The target is Immunity protein 51, from bacteria: MNNNFDEKIKPFFFVEHENTASLCLNVGEYKAEIFEEREDEGFEGSGYDWQSLALVFLDEKVPELRDVIDFDSEASMFCAYSSDIEALKKFALLFKEACEDDKLIRDLFSRAELD

The starting antibody Fv, with its heavy and light chains each numbered sequentially: VH: EVQLVESGGGLVQPGGSLRLSCAASGFTDDVYLINWVRQAPGKGLEWVGEIITLGKNETTHYAESVKGRFTISRDDSKNSLYLQMNSLKTEDTAVYYCARDYFMPGLLPPDQIREGPWGQGTTVTVSS VL: DIVMTQTPLSLSVTPGQPASISCKSSQSLRRKKRKNSLNWVLQKPGQSPQRLIYEASKLASGVPDRFSGSGSGTDFTLKISRVEAEDVGVYYCMQSRRYSTFGQGTKLEIK

The predicted pose of the binder on its target:
């Protein structure tokens, strides 16, 4: 769970508390160009926009996690959380992989809805 | 108990610089959001900017009126925050507050709250 | 930016009577069905601001239960069931949905 996992998911970071965990991203830099492509529709790359993208990813790529991953994003920060820490770690690795695949992530984002 | 204390205010000429400090104490976790808010004489509250800290990570955002001139930073070793103000204008004259905002990135149950105080304020006067 | 509009900007109330302050946002402040990023802040004369309400309706620690908040989306209300002398000051609504912005303030005075 420690250094190797943390390095694999950067710039996302993982925060654990007693019985829950959160996957977080400080927005505005990482993959900002993807959100700029739909700026005229109202996307600005906020944590809410990242959440909209993550919802598409959940529904289409890891639907088995949809019922265990929840979101609590802010304008400045994407936040996904769960009481199932191992499921959240799986989500973190898979979502990071998807983000690094420019064709895939743009395709998923094309179906994201404004919050 | 969480406490915030601002310092570093004073008199400065237009075009000058000043650095404000916000000393934080009583924080029991490494997850928080601190706002800088100012109040010009006889006016309402105006948001200046924020810093969000989550473990080793931090990010900052600024109001359009101060972007490019003001910078918020953190000193990990002293648990202090700074507002560096450059290219100061007379309209920057205000009492400056730091305040911990409500911030719940899914780390706490919905019925619990990590809220914090406002500081007492420090006065910045920009005048010839 | 999300614009916050308060009404009234000034309110004069007889002690013991209720008071109500309205706050309207230019965009929805909803984050979840029952979670709105709307706060109420009071600045008493000569003091620093203090938070009264967070998430539209939740009382901050130490705030008397004669204060209440309600509303969702774009329309929010702060109510004081029985105004006391210590309630004088300027009340601000503040959104935290997209960074932060404040309303103009409502000055509450005792008649």
């Amino acid at each position: 769970m420690n250094n190797n996992f943390d390095e694999k998911i950067k710039p996302f970071f993982f925060v654990e508390h007693e019985n829950t965990a959160s996957l977080c991203l400080n927005v505005g830099e990482y993959k900002a160009e993807i959100f700029e492509e739909r700026e005229d529709e109202g996307f600005e790359g906020s944590g809410y926009d990242w959440q909209s993208l993550a919802l598409v990813f959940l529904d289409e790529k890891v639907p088995e996690l949809r019922d265990v991953i929840d979101f609590d994003s802010e304008a400045s920060m994407f936040c996904a959380y769960s009481s199932d820490i191992e499921a959240l770690k799986k989500f973190a690795l898979l979502f990071k992989e998807a983000c690094e695949d420019d064709k895939l992530i743009r395709d998923l984002f094309s179906r994201a809805e404004l919050d | 108990e969480v406490q915030l204390v601002e310092s570093g205010g004073g008199l400065v000429q237009p075009g000058g610089s000043l650095r404000l400090s916000c000393a934080a104490s009583g924080f029991t976790d490494d997850v928080y959001l601190i706002n800088w808010v100012r109040q010009a004489p006889g006016k309402g509250l105006e948001w200046v900017g924020e810093i969000i800290t989550l473990g080793k990570n931090e990010t900052t955002h600024y109001a359009e009126s101060v972007k490019g001139r003001f910078t918020i930073s953190r000193d990990d070793s002293k648990n202090s925050l700074y507002l560096q103000m450059n290219s100061l204008k007379t309209e920057d004259t205000a009492v400056y507050y730091c305040a911990r905002d409500y911030f719940m990135p899914g780390l706490l149950p919905p019925d619990q709250i990590r809220e914090g105080p406002w500081g007492q304020g420090t006065t910045v006067t920009v005048s010839s | 930016d999300i614009v916050m509009t308060q009404t009234p900007l000034s309110l004069s109330v007889t002690p013991g009577q209720p008071a109500s302050i309205s706050c309207k946002s230019s965009q929805s402040l909803r984050r979840k069905k029952r979670k709105n990023s709307l706060n109420w802040v009071l600045q008493k004369p000569g003091q620093s601001p203090q938070r009264l309400i967070y998430e539209a309706s939740k009382l901050a620690s130490g705030v008397p239960d004669r204060f209440s908040g309600s509303g969702s989306g774009t329309d929010f209300t702060l109510k004081i069931s029985r105004v006391e002398a210590e309630d004088v000051g300027v009340y601000y609504c503040m959104q935290s949905r997209r960074y932060s912005t404040f309303g103009q303030g409502t000055k509450l005075e005792i008649k």

Everything said here about structures and binding comes from computed predictions, not from measurement.

## Round 1: Edits in both chains

What happens when heavy E50L, L54I and L108F are combined with light R97Q?

Result: The variant is inferior by the score, so the starting design stays. Heavy Glu50 hydrogen-bonds to target Ser76, and light Arg97 forms a salt bridge with target Asp115. Neither replacement can make the same interaction, which may matter, but the variant cannot be placed reliably enough to read its contacts.

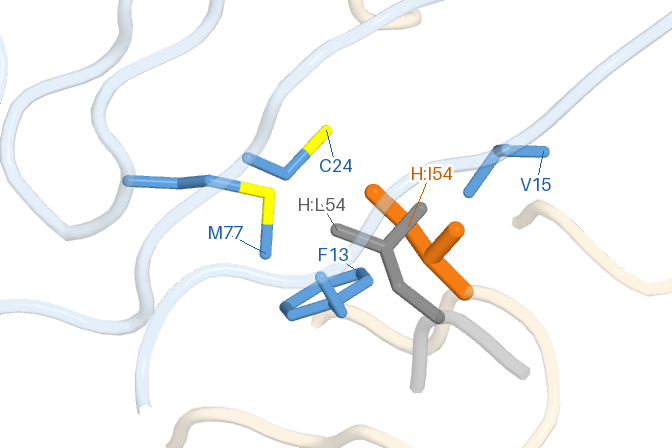
Heavy L54I near target Phe13, Val15, Cys24 and Met77, with the old side chain gray, the new one orange and target residues blue. The close-ups each come from a single predicted structure, whose polar contacts are dashed; a bond that most other predictions lack is treated as absent in the text.

## Round 2: Lysine to arginine

Can light K32R matter when it keeps the same charge?

Result: It is predicted to improve binding and is carried forward. Light Lys32 hydrogen-bonds to target Tyr81, whereas arginine forms a salt bridge with target Asp70, as light Lys33 now does too. This charge pairing apparently outweighs two lost contacts, heavy Glu50 with target Ser76 and light Arg31 with target Tyr48.

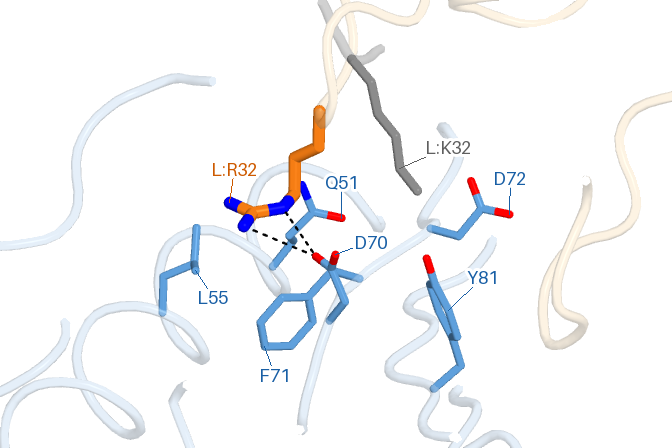
Light K32R near target Asp70, Phe71, Asp72 and Tyr81.

## Round 3: Two tyrosines

What do heavy N57Y and light R98Y do together?

Result: The pair is superior by the score, and both edits stay. Heavy Tyr57 lies against target Phe13, as the asparagine does before it. Light Tyr98 trades a salt bridge with target Glu44 for packing against target Tyr48 and Ala75. Each new ring thus meets an aromatic partner, a plausible benefit, though neither edit can be credited alone.

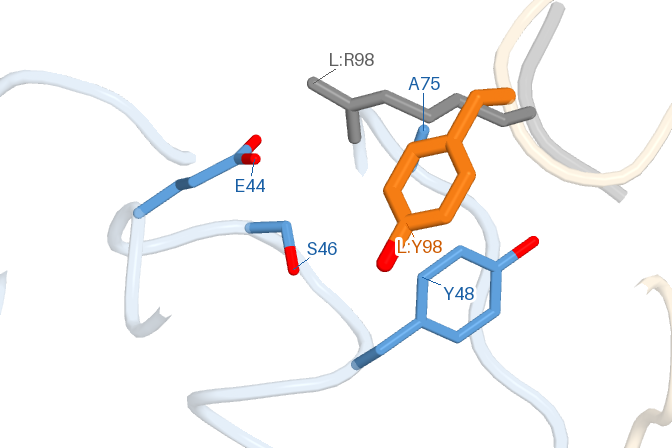
Light R98Y near target Glu44, Ser46, Tyr48 and Ala75.

## Round 4: Moving charges

Suppose heavy E50R reverses one charge while heavy G55E adds another. What follows?

Result: These edits are predicted to improve binding and join the best design so far. Heavy Arg50 hydrogen-bonds to target Ser76, like the glutamate it replaces, and adds a salt bridge with target Glu74. A positive side chain probably suits that acidic neighbor better. Heavy Glu55 also reaches target Val15, where glycine has no lasting contact, so either edit may contribute.

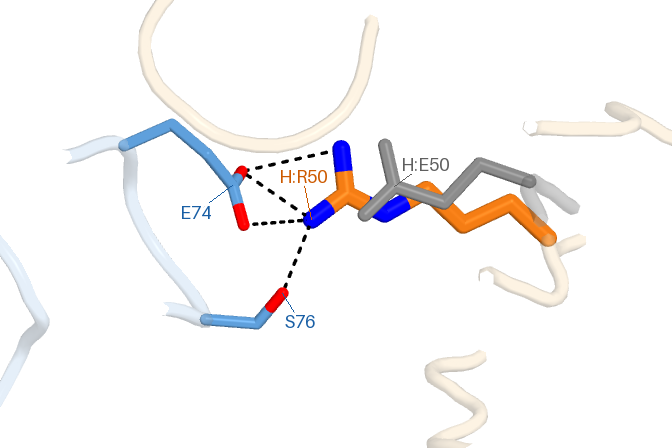
Heavy E50R beside target Glu74 and Ser76.

## Round 5: Redistributing basic residues

How does the design respond to heavy L54V and P105R with light K33N and K35R?

Result: It is about level by the score, and the edits are not kept. Heavy Val54 retains target Phe13 and Met77 but loses Val15, and light Arg35 preserves the salt bridge with target Asp72. Heavy Arg105 gives up proline's packing and bonds through its backbone to target Asp72, while light Asn33 loses the bridge to target Asp70. New contacts elsewhere, including heavy Met104 with target Cys79, may offset the losses.

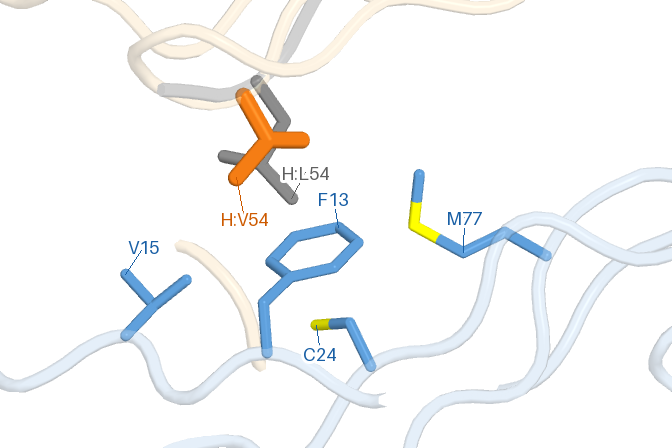
Heavy L54V near target Phe13, Val15, Cys24 and Met77.

## Round 6: Resizing hydrophobic side chains

What if heavy L54V comes with heavy V31Y, M104L and L107F instead?

Result: This combination is superior by the score, and all four edits are carried forward. Heavy Tyr31 rests against target Val15 and His17, where valine has no steady partner. Heavy Phe107 keeps only target His17 from leucine's broader patch, heavy Val54 still meets target Phe13 and Met77, and heavy Leu104 makes no lasting contact. The tyrosine's reach may help, as may the end of a close approach between heavy Lys56 and target Lys10.

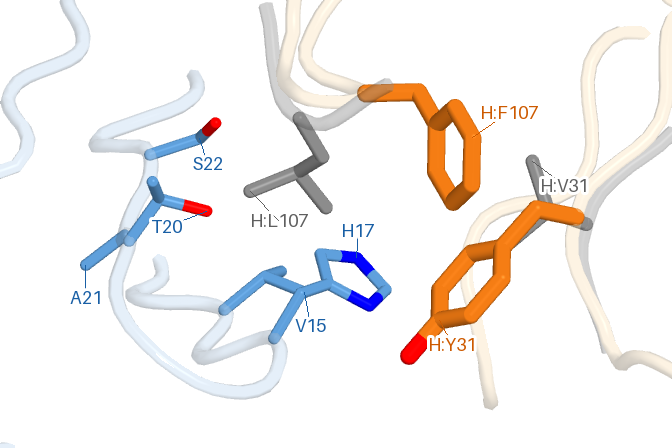
Heavy L107F and V31Y near target Val15, His17 and Ser22.

## Round 7: Valine and proline

What comes of heavy F103V and G106P, both in the third heavy loop?

Result: They are predicted to impair binding and are dropped. Heavy Val103 loses the ring's contact with target Glu74. Heavy Pro106 touches target Cys79 but lacks glycine's backbone hydrogen bond to target Ser22. Proline restricts the backbone and has no amide hydrogen, either of which could disturb this loop.

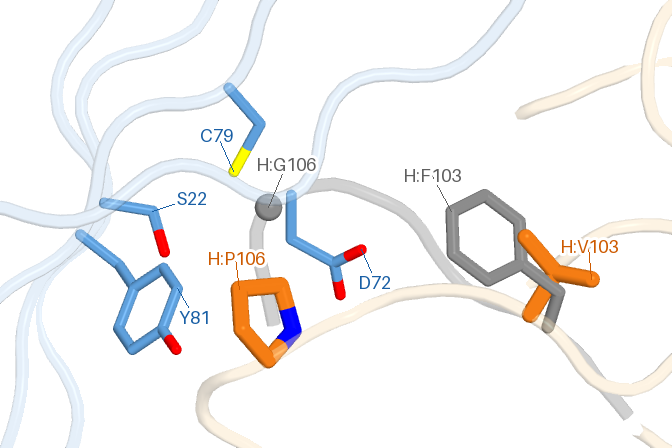
Heavy G106P and F103V near target Ser22, Asp72 and Cys79, with the old binder laid onto the new pose.

## Round 8: One larger, one smaller

How does heavy G106M fare alongside light Y99A?

Result: The variant is far inferior by the score and is set aside. Methionine adds bulk where heavy Gly106 bonds to target Ser22, and alanine removes the ring that light Tyr99 lays against target Ala75. Crowding and lost packing are only possible explanations, since the variant's position on the target is uncertain.

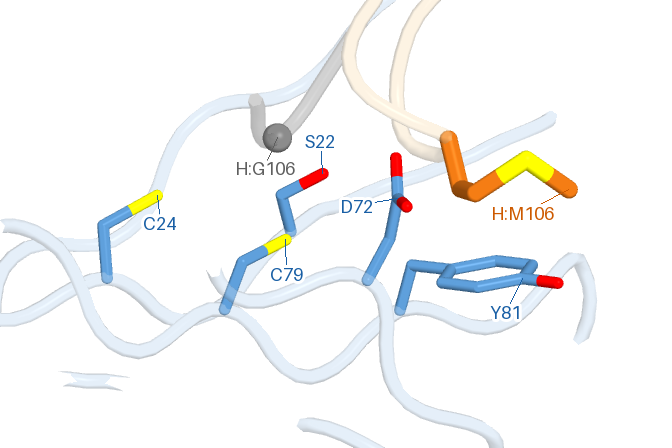
Heavy G106M near target Ser22, Cys24 and Cys79, with the variant laid onto the earlier design's pose.

## Round 9: Proline and asparagine

What happens when heavy G106P is paired with light K33N?

Result: The pair is predicted to impair binding, so neither edit stays. Heavy Pro106 exchanges the bond to target Ser22 for contact with target Asp72. Light Asn33 only grazes that aspartate, and light positions 32 and 33 both lose their salt bridges with target Asp70. Either disruption could be responsible.

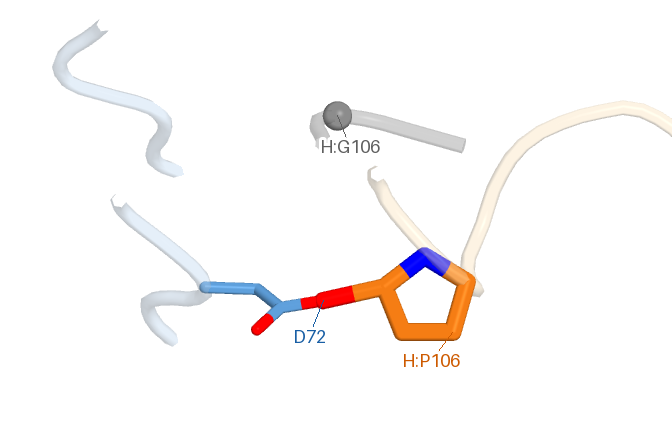
Heavy G106P beside target Asp72, with the old binder laid onto the new pose.

## Round 10: The light loops

What is the effect of light R31H, R97F, Y98H and Y99I?

Result: They are predicted to impair binding severely and are discarded. No dependable arrangement of the complex emerges. In the best design so far, light Arg31 and Arg97 pair with target Asp72 and Asp115, while the two tyrosines cover target Tyr48 and Ala75. The edits probably sacrifice charge pairing and fit together.

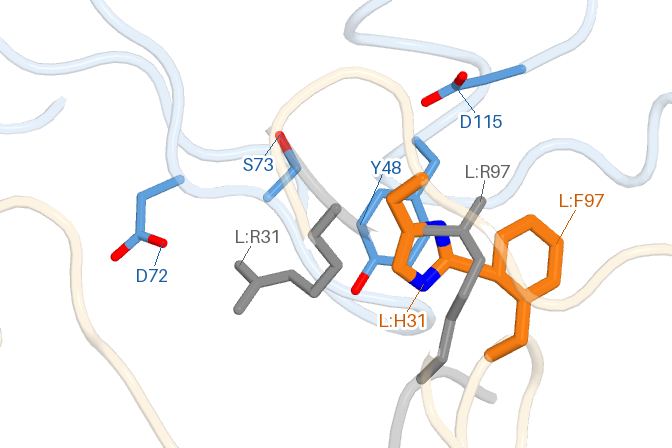
Light R31H and R97F near target Tyr48, Asp72, Ser73 and Asp115.

## Round 11: Two amides

Do heavy D30N and G116Q shift the outcome?

Result: Predicted binding is essentially unchanged, and the edits are not adopted. Neither position holds a steady target contact before or after. Heavy Phe103 and Pro105 lose their packing against target Glu74 and Met77, which suggests those two contacts are not decisive.

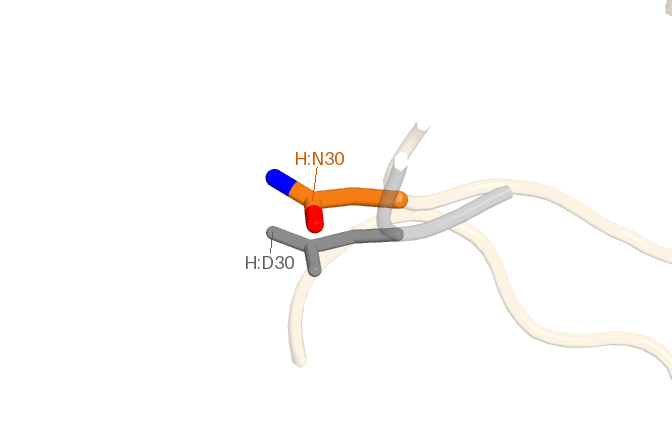
Heavy D30N, with no target residue close enough to draw.

## Round 12: Tyrosines to arginines

Where do heavy Y57R, T59S and P105A with light Y99R take the design?

Result: It becomes far inferior by the score, and the edits are left behind. Heavy Arg57 still meets target Phe13, but heavy Ser59 merely brushes target Asn26, heavy Ala105 leaves target Met77, and light Arg99 loses target Ala75. The bond from heavy Arg50 to target Ser76 also disappears, suggesting a widely loosened fit.

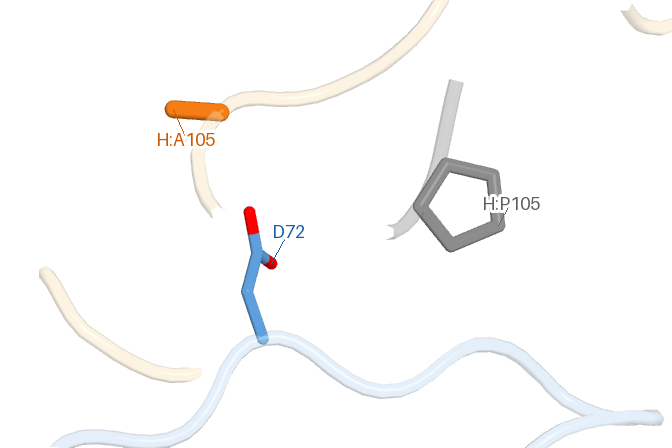
Heavy P105A beside target Asp72, with the old binder laid onto the new pose.

## Round 13: Four consecutive positions

What if heavy P105R, G106R, F107Y and L108F rewrite one stretch of loop?

Result: By the score this variant is inferior, and it is not kept. The arginines lose the contacts with target Met77 and Ser22. Heavy position 107 moves from target His17 to Asp72 and Tyr81, while heavy position 108 moves from target Thr20 and Tyr81 to Val15. The loop seems to rearrange around the added bulk.

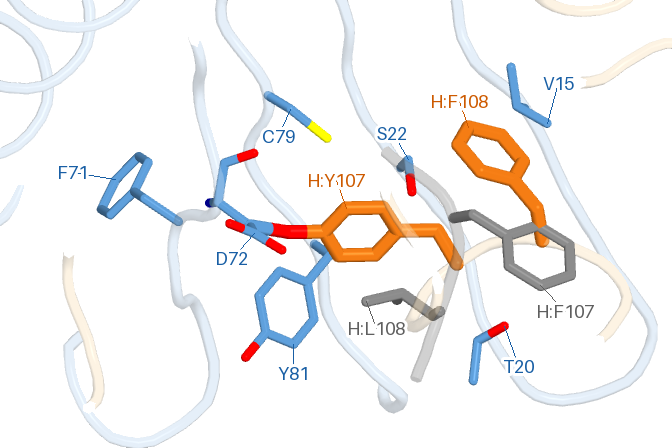
Heavy F107Y and L108F near target Val15, Thr20, Asp72 and Tyr81.

## Round 14: Shorter side chains

How do heavy Y31G, R50N, E55D and F103T fare together?

Result: They are predicted to impair binding greatly, and none is retained. All four positions lose steady contact with the target. That removes their packing against target Val15, His17 and Glu74, along with heavy Arg50's salt bridge and hydrogen bond. Reach appears to matter, since heavy Asp55 keeps its charge yet loses its contact.

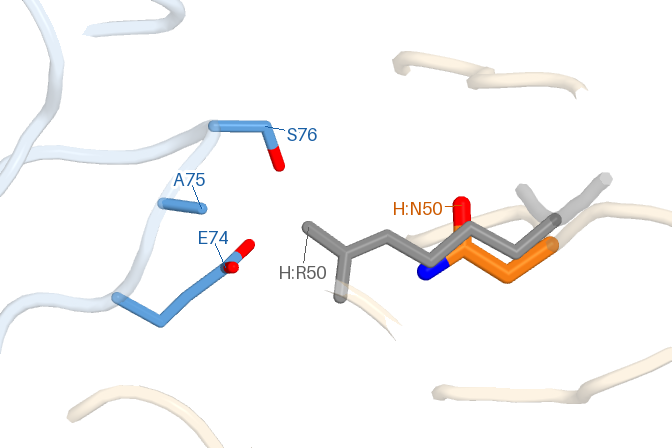
Heavy R50N near target Glu74, Ala75 and Ser76.

## Round 15: Rings and an arginine

What follows from heavy F103H and G106Y with light K33H and Y98R?

Result: The variant is inferior by the score, so the best design so far stands. Heavy His103 loses target Glu74, and heavy Tyr106 replaces the bond to target Ser22 with packing against target Asp72 and Cys79. Light His33 holds target Asp70 by a hydrogen bond in place of a salt bridge, and light Arg98 leaves target Tyr48 for Glu44. The new contacts apparently do not repay the old.

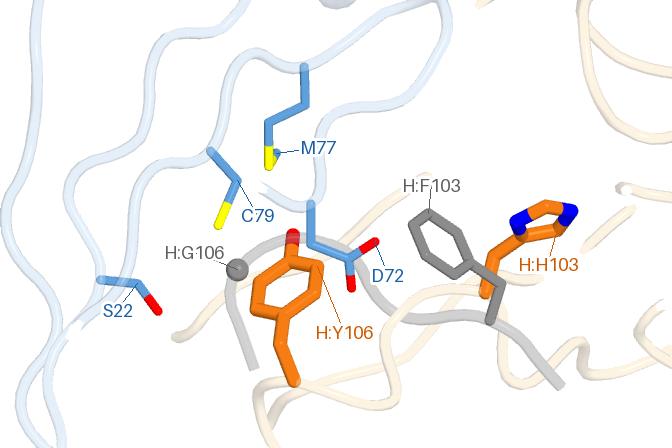
Heavy G106Y and F103H near target Ser22, Asp72 and Cys79, with the old binder laid onto the new pose.

## Round 16: Aromatic and basic positions

What do heavy Y31F and F103R do with light K35R and Y99N?

Result: They are predicted to impair binding sharply and are dropped. Heavy Arg103 forms salt bridges with target Asp72 and Glu74, but heavy Arg50 loses its own to that glutamate, perhaps through competition. Light Arg35 keeps its bridge to target Asp72, while heavy Phe31 and light Asn99 both lose the packing that tyrosine provides.

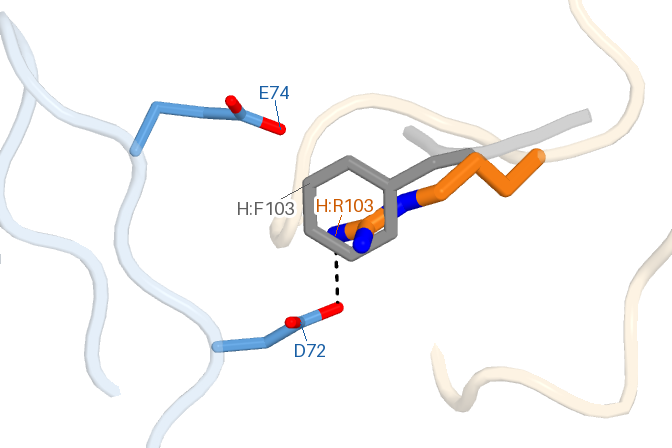
Heavy F103R beside target Asp72 and Glu74, with the old binder laid onto the new pose.

## What the predictions favor

The overall best design comes from round 6 and is far superior to the start by the score. It carries heavy V31Y, E50R, L54V, G55E, N57Y, M104L and L107F, with light K32R and R98Y.

Its sequence: VH: EVQLVESGGGLVQPGGSLRLSCAASGFTDDYYLINWVRQAPGKGLEWVGRIITVEKYETTHYAESVKGRFTISRDDSKNSLYLQMNSLKTEDTAVYYCARDYFLPGFLPPDQIREGPWGQGTTVTVSS VL: DIVMTQTPLSLSVTPGQPASISCKSSQSLRRRKRKNSLNWVLQKPGQSPQRLIYEASKLASGVPDRFSGSGSGTDFTLKISRVEAEDVGVYYCMQSRYYSTFGQGTKLEIK

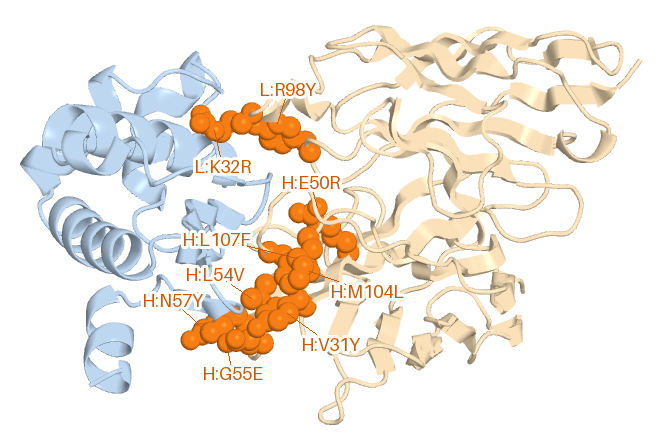
The whole final complex, with the target pale blue, the binder pale orange and side chains that differ from the start as orange spheres.

The predictions favor positive side chains facing the target's acidic residues. Light Arg32 and Lys33 meet target Asp70, light Arg31 and Lys35 meet target Asp72, heavy Arg50 meets target Glu74, and light Arg97 meets target Asp115. Only light K32R is tested alone, so the other preferences are inferred from combinations.

They also favor aromatic and nonpolar packing: heavy Tyr31 on target Val15 and His17, heavy Phe107 on the same histidine, heavy Val54 and Tyr57 on target Phe13, and light Tyr98 and Tyr99 on target Tyr48 and Ala75. At heavy position 106 they favor glycine, whose backbone bonds to target Ser22.

They disfavor replacing heavy Gly106, heavy Phe103 or especially light Tyr99, since every variant that does so is inferior, although each carries other edits too. They also argue against shortening several contacting side chains at once, or adding positive charge at the expense of existing packing and salt bridges.